The site in question on this DUF2493 domain-containing protein from Runella is a largely nonpolar patch, where a helix lies beside a strand and runs into a glycine-containing loop. Such a surface offers few charges to pair with, so a binder has to match its shape and look after any polar groups it covers. All structures and shifts in binding below come from computation, with none measured.

Target sequence: MRTAIIGTRTANTKHYTQLCKMCDVLATLGGITEVISGGASGADALAERYAKENGLKITVIPADWKTHGKAAGPMRNTEIIEACDQVVALWDGKSTGTADTIRKAKQAGKQVYILRYDETPKVGEQMTLF

The starting binder is an antibody Fv: VH: QVQLQQSDAELVKPGASVKISCKASGYTFTILAFHWVKQKPEQGLEWIGYILVYFGRTKYNEKFKGKATLTADKSSSTAYMQLNSLTSEDSAVYFCKMDPPDYWGQGTTLTVSS VL: DIVMTQSQKFMSTSLGNRVSVTCKASQNVGNALAWFQQKPGQSPKTLIYSATKRASGVPDRFTGSGSGTDFTLTINNVQSEDLAEYFCQQFNPNQQTFGGGTKLEIK

Modelled complex:
Amino acid sequence: MRTAIIGTRTANTKHYTQLCKMCDVLATLGGITEVISGGASGADALAERYAKENGLKITVIPADWKTHGKAAGPMRNTEIIEACDQVVALWDGKSTGTADTIRKAKQAGKQVYILRYDETPKVGEQMTLF
Amino acid sequence: QVQLQQSDAELVKPGASVKISCKASGYTFTILAFHWVKQKPEQGLEWIGYILVYFGRTKYNEKFKGKATLTADKSSSTAYMQLNSLTSEDSAVYFCKMDPPDYWGQGTTLTVSS
Amino acid sequence: DIVMTQSQKFMSTSLGNRVSVTCKASQNVGNALAWFQQKPGQSPKTLIYSATKRASGVPDRFTGSGSGTDFTLTINNVQSEDLAEYFCQQFNPNQQTFGGGTKLEIK
């Protein structure tokens, strides 16, 4: 499946381990044929790292700020959603750009896996992302 | 370290239902999938389906739609498979498998006898 | 359905020999293939994943090779504990299928 890995620009190497676990699960559930990234920092950089370390095809869809100005981000996010079959999102719960891409993916009927990294597990809870 | 403990062997009558459990222990909970696999004597292995416990997403082999129902309980780290409308063709050993990492349960023998 | 064919149901060998178990897919599955060992009366154990990668704790005398439609599990320096049945599995997003198995006997 073509897999868009999106998220907040504040995502960093601490979040990479859980991103890898999610992608490894997806590899056993139909595989990942291609990683799609927005070319920005944070989650996008982690997406490109994952593709490189695992020998996966990478497609980078950067925003065209020169042509579209303020609209470049939202338009790029639409292109990312059109190019993928499923989405993994590294989200701090605050980024509006990541929220926009998540909303578009859900509206397009695509599976979205949200890895929130601003949440602390409840005491005694065994299931956590981080 | 990590163990998958399946429920005990079952002897049931045709037409009944059974629910097989698979409890994971010995790790810090993360993203995982539980797969279920059927093995009959002198036959190969058949994949039944999976459940993504954290997301609640299921996928079934077309052959097992309507036969099997996969559920999970996050609080007890337990996956379940219910088999309905049992016939002698459902007599088999059923395995759960956890990914990642790749661990197998010990198997649960189901015997459907009139 | 993607059919996985293991053409040899039985193989016999001696300690220290090299043996190869083959698996053929009816369609291209890329590297989405695993090998399992099942000893009598036991659950399966994963040996190889992604066609060529050894699972943790698997001796390096087990090697996987191939891609696409033709795959091989090679066991070098066969040991007595290698008495088992060996299965391949492919990972299609809608259906995962197993080969019929190859039983290895050790003289």

HC and LC mark the binder's heavy and light chains, numbered sequentially along each chain instead of by an antibody scheme. Each variant is built on, and compared with, the working design, meaning the best one so far.

The first variant is HC Y50R/D99L. Y50, in CDR-H2, rests against target L29, and D99, in CDR-H3, against target T28. Predicted affinity is much lower. The complex cannot be modelled reliably, so the new contacts are unknown. Putting a charge beside a leucine is a plausible cost, but removing the aspartate could matter too.

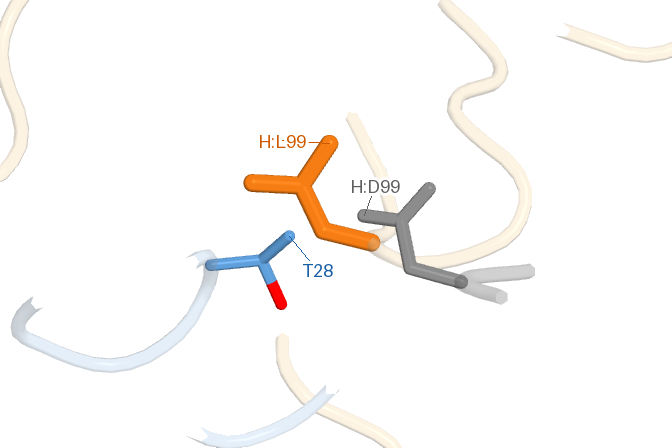
HC D99L beside target T28, with the old side chain gray, the new one orange and target residues blue, as in all the close-ups. Throughout, dashed lines are the polar contacts of just the one model drawn; the text follows the consensus of the predictions, so the two can differ.

HC T28L/P100I replaces a CDR-H1 threonine that has no consistent target contact and a CDR-H3 proline lying against target V25. The pair is computed to be unfavorable, and again no dependable pose emerges. Proline restricts the backbone, so losing it may loosen this short loop, though neither change is tested alone.

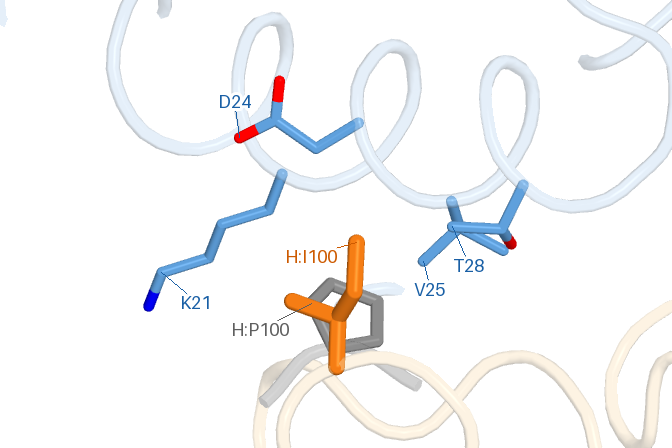
HC P100I with target K21, D24, V25 and T28.

HC I31F/D99Y puts aromatic rings at two contact points: I31, in CDR-H1, touches target M22, V25 and L129, while D99 meets target T28. Predicted affinity is lower, and the binder's placement is too uncertain to interpret. Both variants lacking D99 fare poorly, which casts suspicion on that change, but each carries a second one. The starting sequence remains the working design.

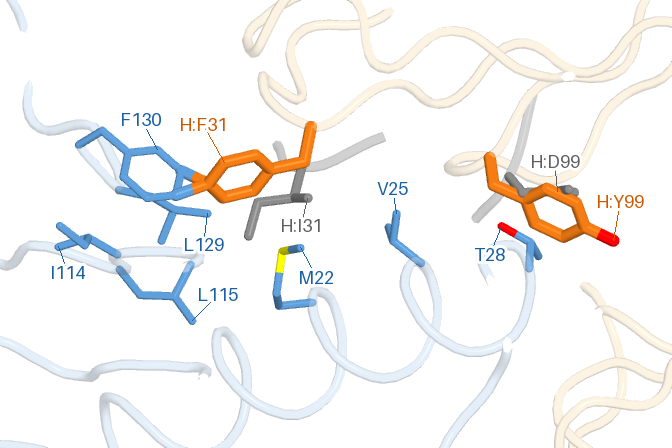
HC I31F/D99Y with target M22, V25, T28, I114, L115, L129 and F130.

HC R57T shortens a CDR-H2 arginine that leans on target Q111 and hydrogen-bonds to target Y113. Predicted affinity is higher, so this becomes the working design. The threonine only grazes Q111, and HC I31 loses touch with target V25, so the contacts do not explain the gain. Perhaps immobilizing and partly desolvating a long, charged side chain costs more than its hydrogen bond returns.

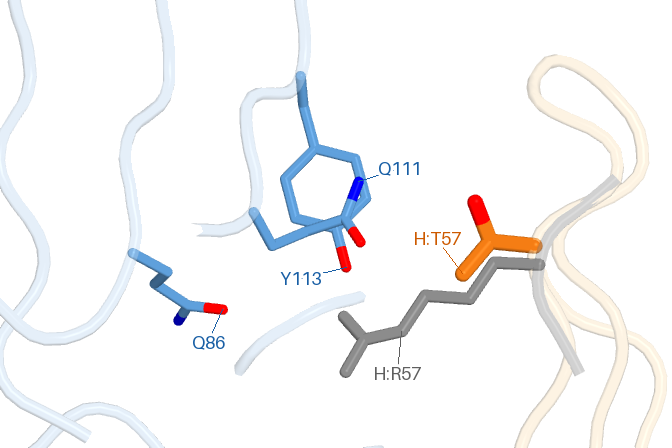
HC R57T with target Q86, Q111 and Y113.

Next comes HC Y50W/L52M, in CDR-H2, where both original residues contact target L29 and L52 also meets target Y113. Predicted affinity is essentially unchanged, and the pair is not kept. W50 stays on L29, while M52 retains the leucine's partners and adds target M22 and V25. HC I31 regains V25, and HC A33 reaches L29. These nonpolar replacements seem tolerated together, but touching more residues need not mean fitting better.

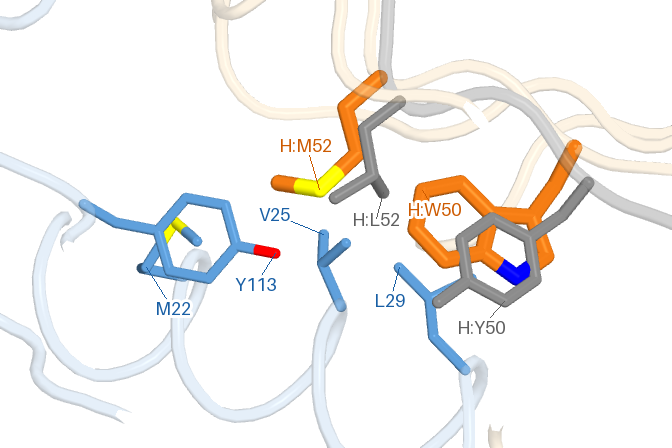
HC Y50W/L52M with target M22, V25, L29 and Y113.

LC N92Y enlarges a CDR-L3 residue that only brushes target L29 and G30. The change is computed to be about neutral and is left behind. The tyrosine skims target M1, G30 and T33, while neighboring LC P93 comes off G30. The ring apparently finds nowhere to settle.

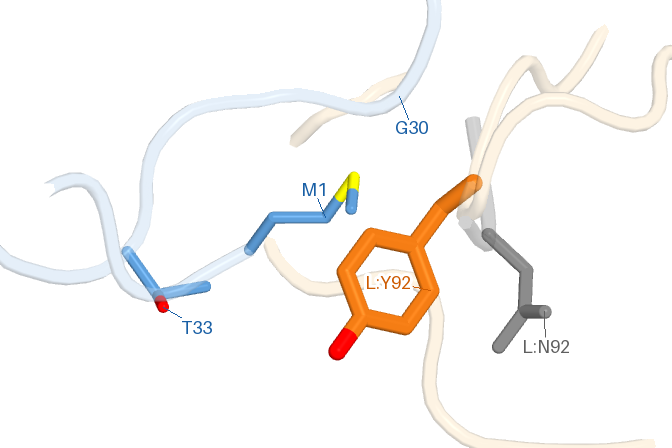
LC N92Y with target M1, G30 and T33.

HC L52F puts a ring in place of the leucine that meets target L29 and Y113. This is computed to be strongly unfavorable. F52 touches the same target residues as the methionine did, M22, V25, L29 and Y113, but the binder shifts position, and LC K53 picks up a hydrogen bond to target N54. A rigid ring probably needs accommodation here that a flexible methionine does not.

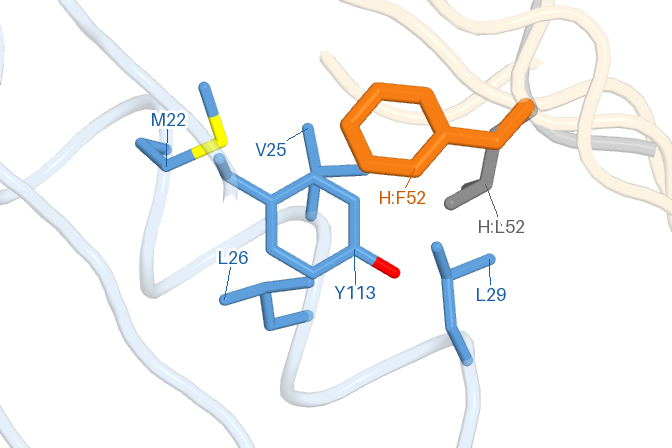
HC L52F with target M22, V25, L26, L29 and Y113.

HC I31L/L52F combines that replacement of the leucine with a change at I31, which now contacts target M22 and L115. Predicted affinity stays about level with the working design, which is retained. L31 touches target M22 and L129, F52 has the same partners as before, and the LC K53 hydrogen bond recurs, this time without a notable shift in pose. Leucine at 31 thus appears to offset the ring's penalty, perhaps because its different branching eases crowding around M22.

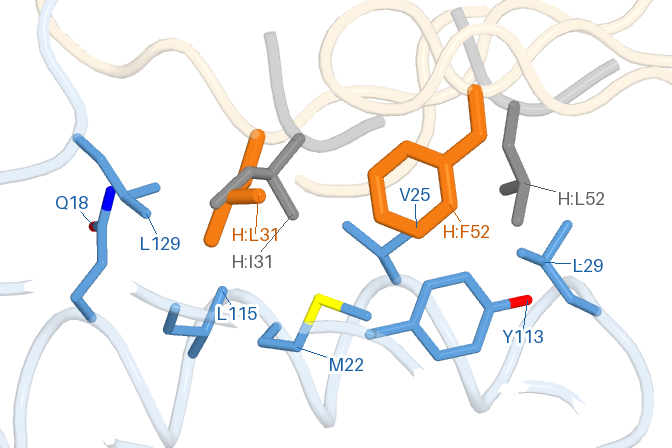
HC I31L/L52F with target Q18, M22, V25, L29, Y113, L115 and L129.

HC I31Y/T57I changes the isoleucine on target M22 and L115 together with the threonine grazing target Q111. The combination is computed to be favorable and is carried forward. In a shifted pose, Y31 lies against target K21 and M22, and I57 against target Y113. HC Y54 gains contact with target M22 and L115 and hydrogen-bonds to the backbone of target R116. Tyrosine suits a lysine's hydrocarbon stem, and isoleucine an aromatic ring, but the benefit could come from either change or from the reseating of Y54.

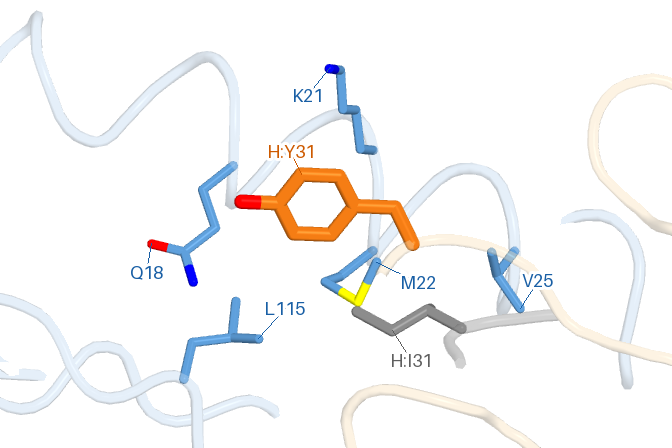
HC I31Y with target Q18, K21, M22, V25 and L115.

On this background comes HC L52F/LC G30Y. L52 still meets target L29 and Y113, while the CDR-L1 glycine has no lasting contact. Predicted affinity is lower. F52 again adds target M22 and V25, and LC Y30 reaches target T33, but the pose moves. HC Y31 trades target K21 for L115, and HC Y54 leaves M22 and L115. New contacts from HC F29 to target K21 and HC I57 to target Q111 evidently do not compensate. Crowding at 52 is a likely contributor.

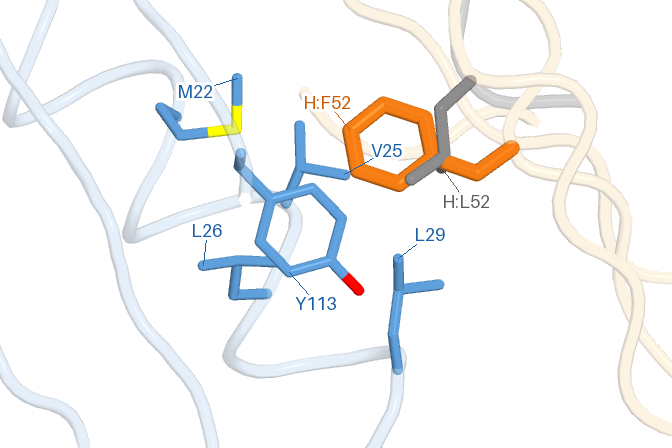
HC L52F with target M22, V25, L26, L29 and Y113.

LC N92Y/P93S alters an asparagine that now has no regular partner and a proline resting on target M1 and G30. The result is a lower predicted affinity. Y92 hardly reaches G30, and S93 makes no persistent contact. As the binder moves, HC Y54 loses target M22, L115 and its hydrogen bond to R116, although HC Y31 gains L115 and a hydrogen bond to target Q18, and HC A33 meets target L29. Since N92Y was neutral earlier, losing the proline's shape and rigidity is the likelier cause, though the background differs.

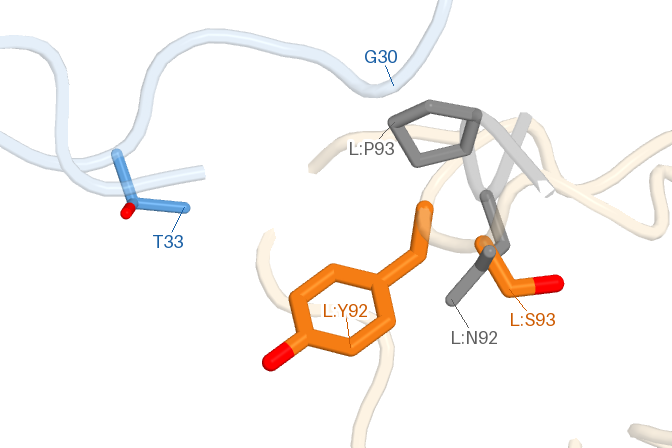
LC N92Y/P93S with target G30 and T33, the old binder superposed on the new pose.

LC F91Y adds a hydroxyl to a CDR-L3 residue whose backbone hydrogen-bonds to the backbone of target G30. Predicted affinity is higher, and the variant takes over as the working design. Y91 keeps that bond and now nestles against target T28, L29 and G30, while HC P100 also reaches T28. No hydrogen bond from the hydroxyl appears, so the gain probably reflects closer seating around the end of the helix.

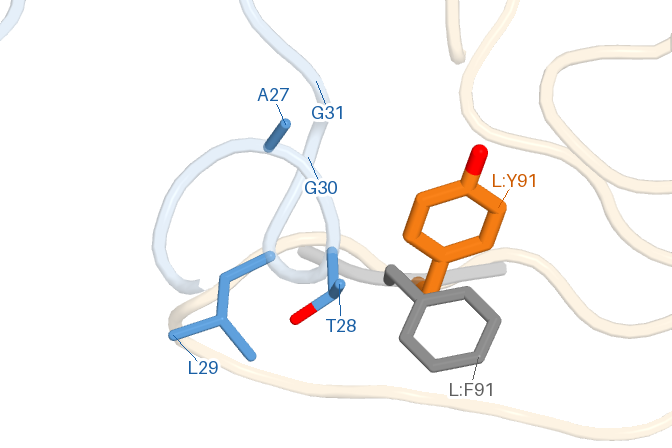
LC F91Y with target A27, T28, L29, G30 and G31.

LC G30Y, now alone, replaces the glycine that sits clear of the target. Predicted affinity hardly moves, and the change is not adopted. The tyrosine also finds no steady partner, although HC Y54 gains a hydrogen bond to target Q18. This supports HC L52F as the source of the earlier pair's loss, allowing for the different background.

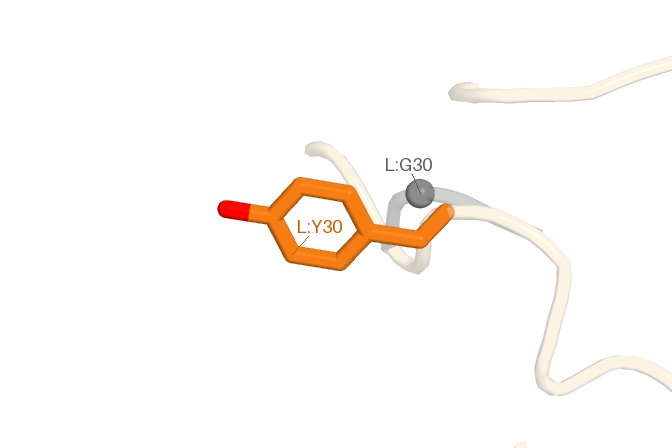
LC G30Y, with no target residue near enough to be drawn.

HC F29D/LC A32V changes a CDR-H1 phenylalanine with no stable target contact and a CDR-L1 alanine touching target G30. Together they are computed to be roughly neutral and are not retained. D29 forms a salt bridge with target K21, V32 stays on G30, and HC I57 reaches target L129. However, HC Y54 loses target M22, and LC Y91 loses target L29. An exposed salt bridge often yields little because water competes for both charges, and the lost packing may cancel any benefit.

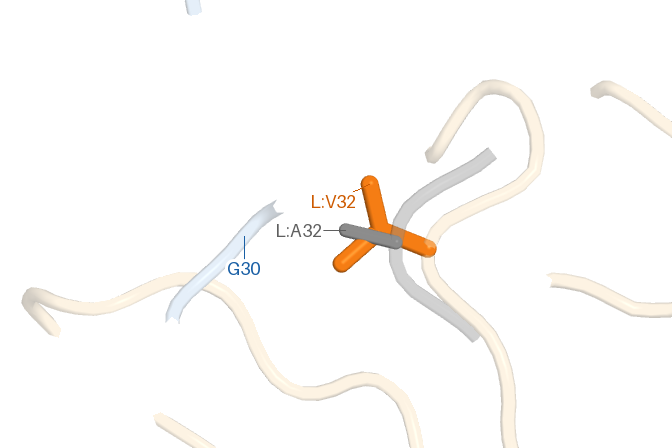
LC A32V with target G30.

The best design overall carries HC I31Y/R57I and LC F91Y. Its predicted affinity is much higher than the starting design's, with moderate confidence in the modelled interface.

Final sequence: VH: QVQLQQSDAELVKPGASVKISCKASGYTFTYLAFHWVKQKPEQGLEWIGYILVYFGITKYNEKFKGKATLTADKSSSTAYMQLNSLTSEDSAVYFCKMDPPDYWGQGTTLTVSS VL: DIVMTQSQKFMSTSLGNRVSVTCKASQNVGNALAWFQQKPGQSPKTLIYSATKRASGVPDRFTGSGSGTDFTLTINNVQSEDLAEYFCQQYNPNQQTFGGGTKLEIK

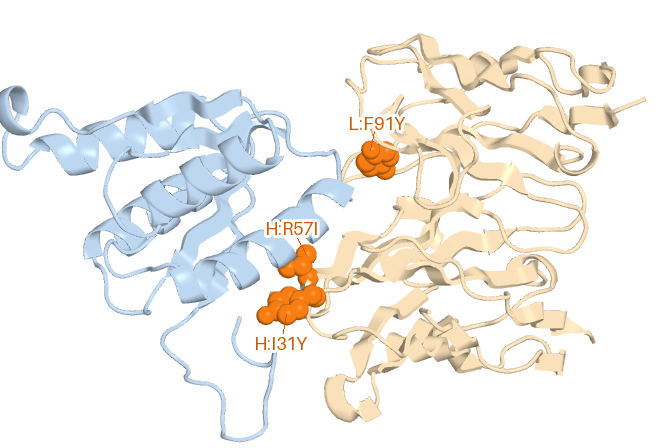
The whole final complex, with the target pale blue, the binder pale orange and side chains that differ from the start as orange spheres.

For this target, the predictions favor closely fitted nonpolar and aromatic side chains over M22, V25, L29, Y113 and L115. CDR-H2 supplies much of this, with aromatics at HC 50, 54 and 55, leucine at 52 and an uncharged residue at 57. Isoleucine there works in combination with HC Y31, which lies on target K21 and M22. Around target T28 to G30, they favor tyrosine at LC 91 with its backbone hydrogen bond intact. HC D99, HC P100 and LC P93 look worth preserving, although they were only replaced in pairs.

The predictions argue against arginine at HC 57, probably also at HC 50, and against phenylalanine at HC 52 unless its neighbors accommodate it. Extra rings at LC 30 or 92 offer no computed advantage, and neither does the variant with a salt bridge to target K21. Added contacts are best judged by whether the central packing survives them.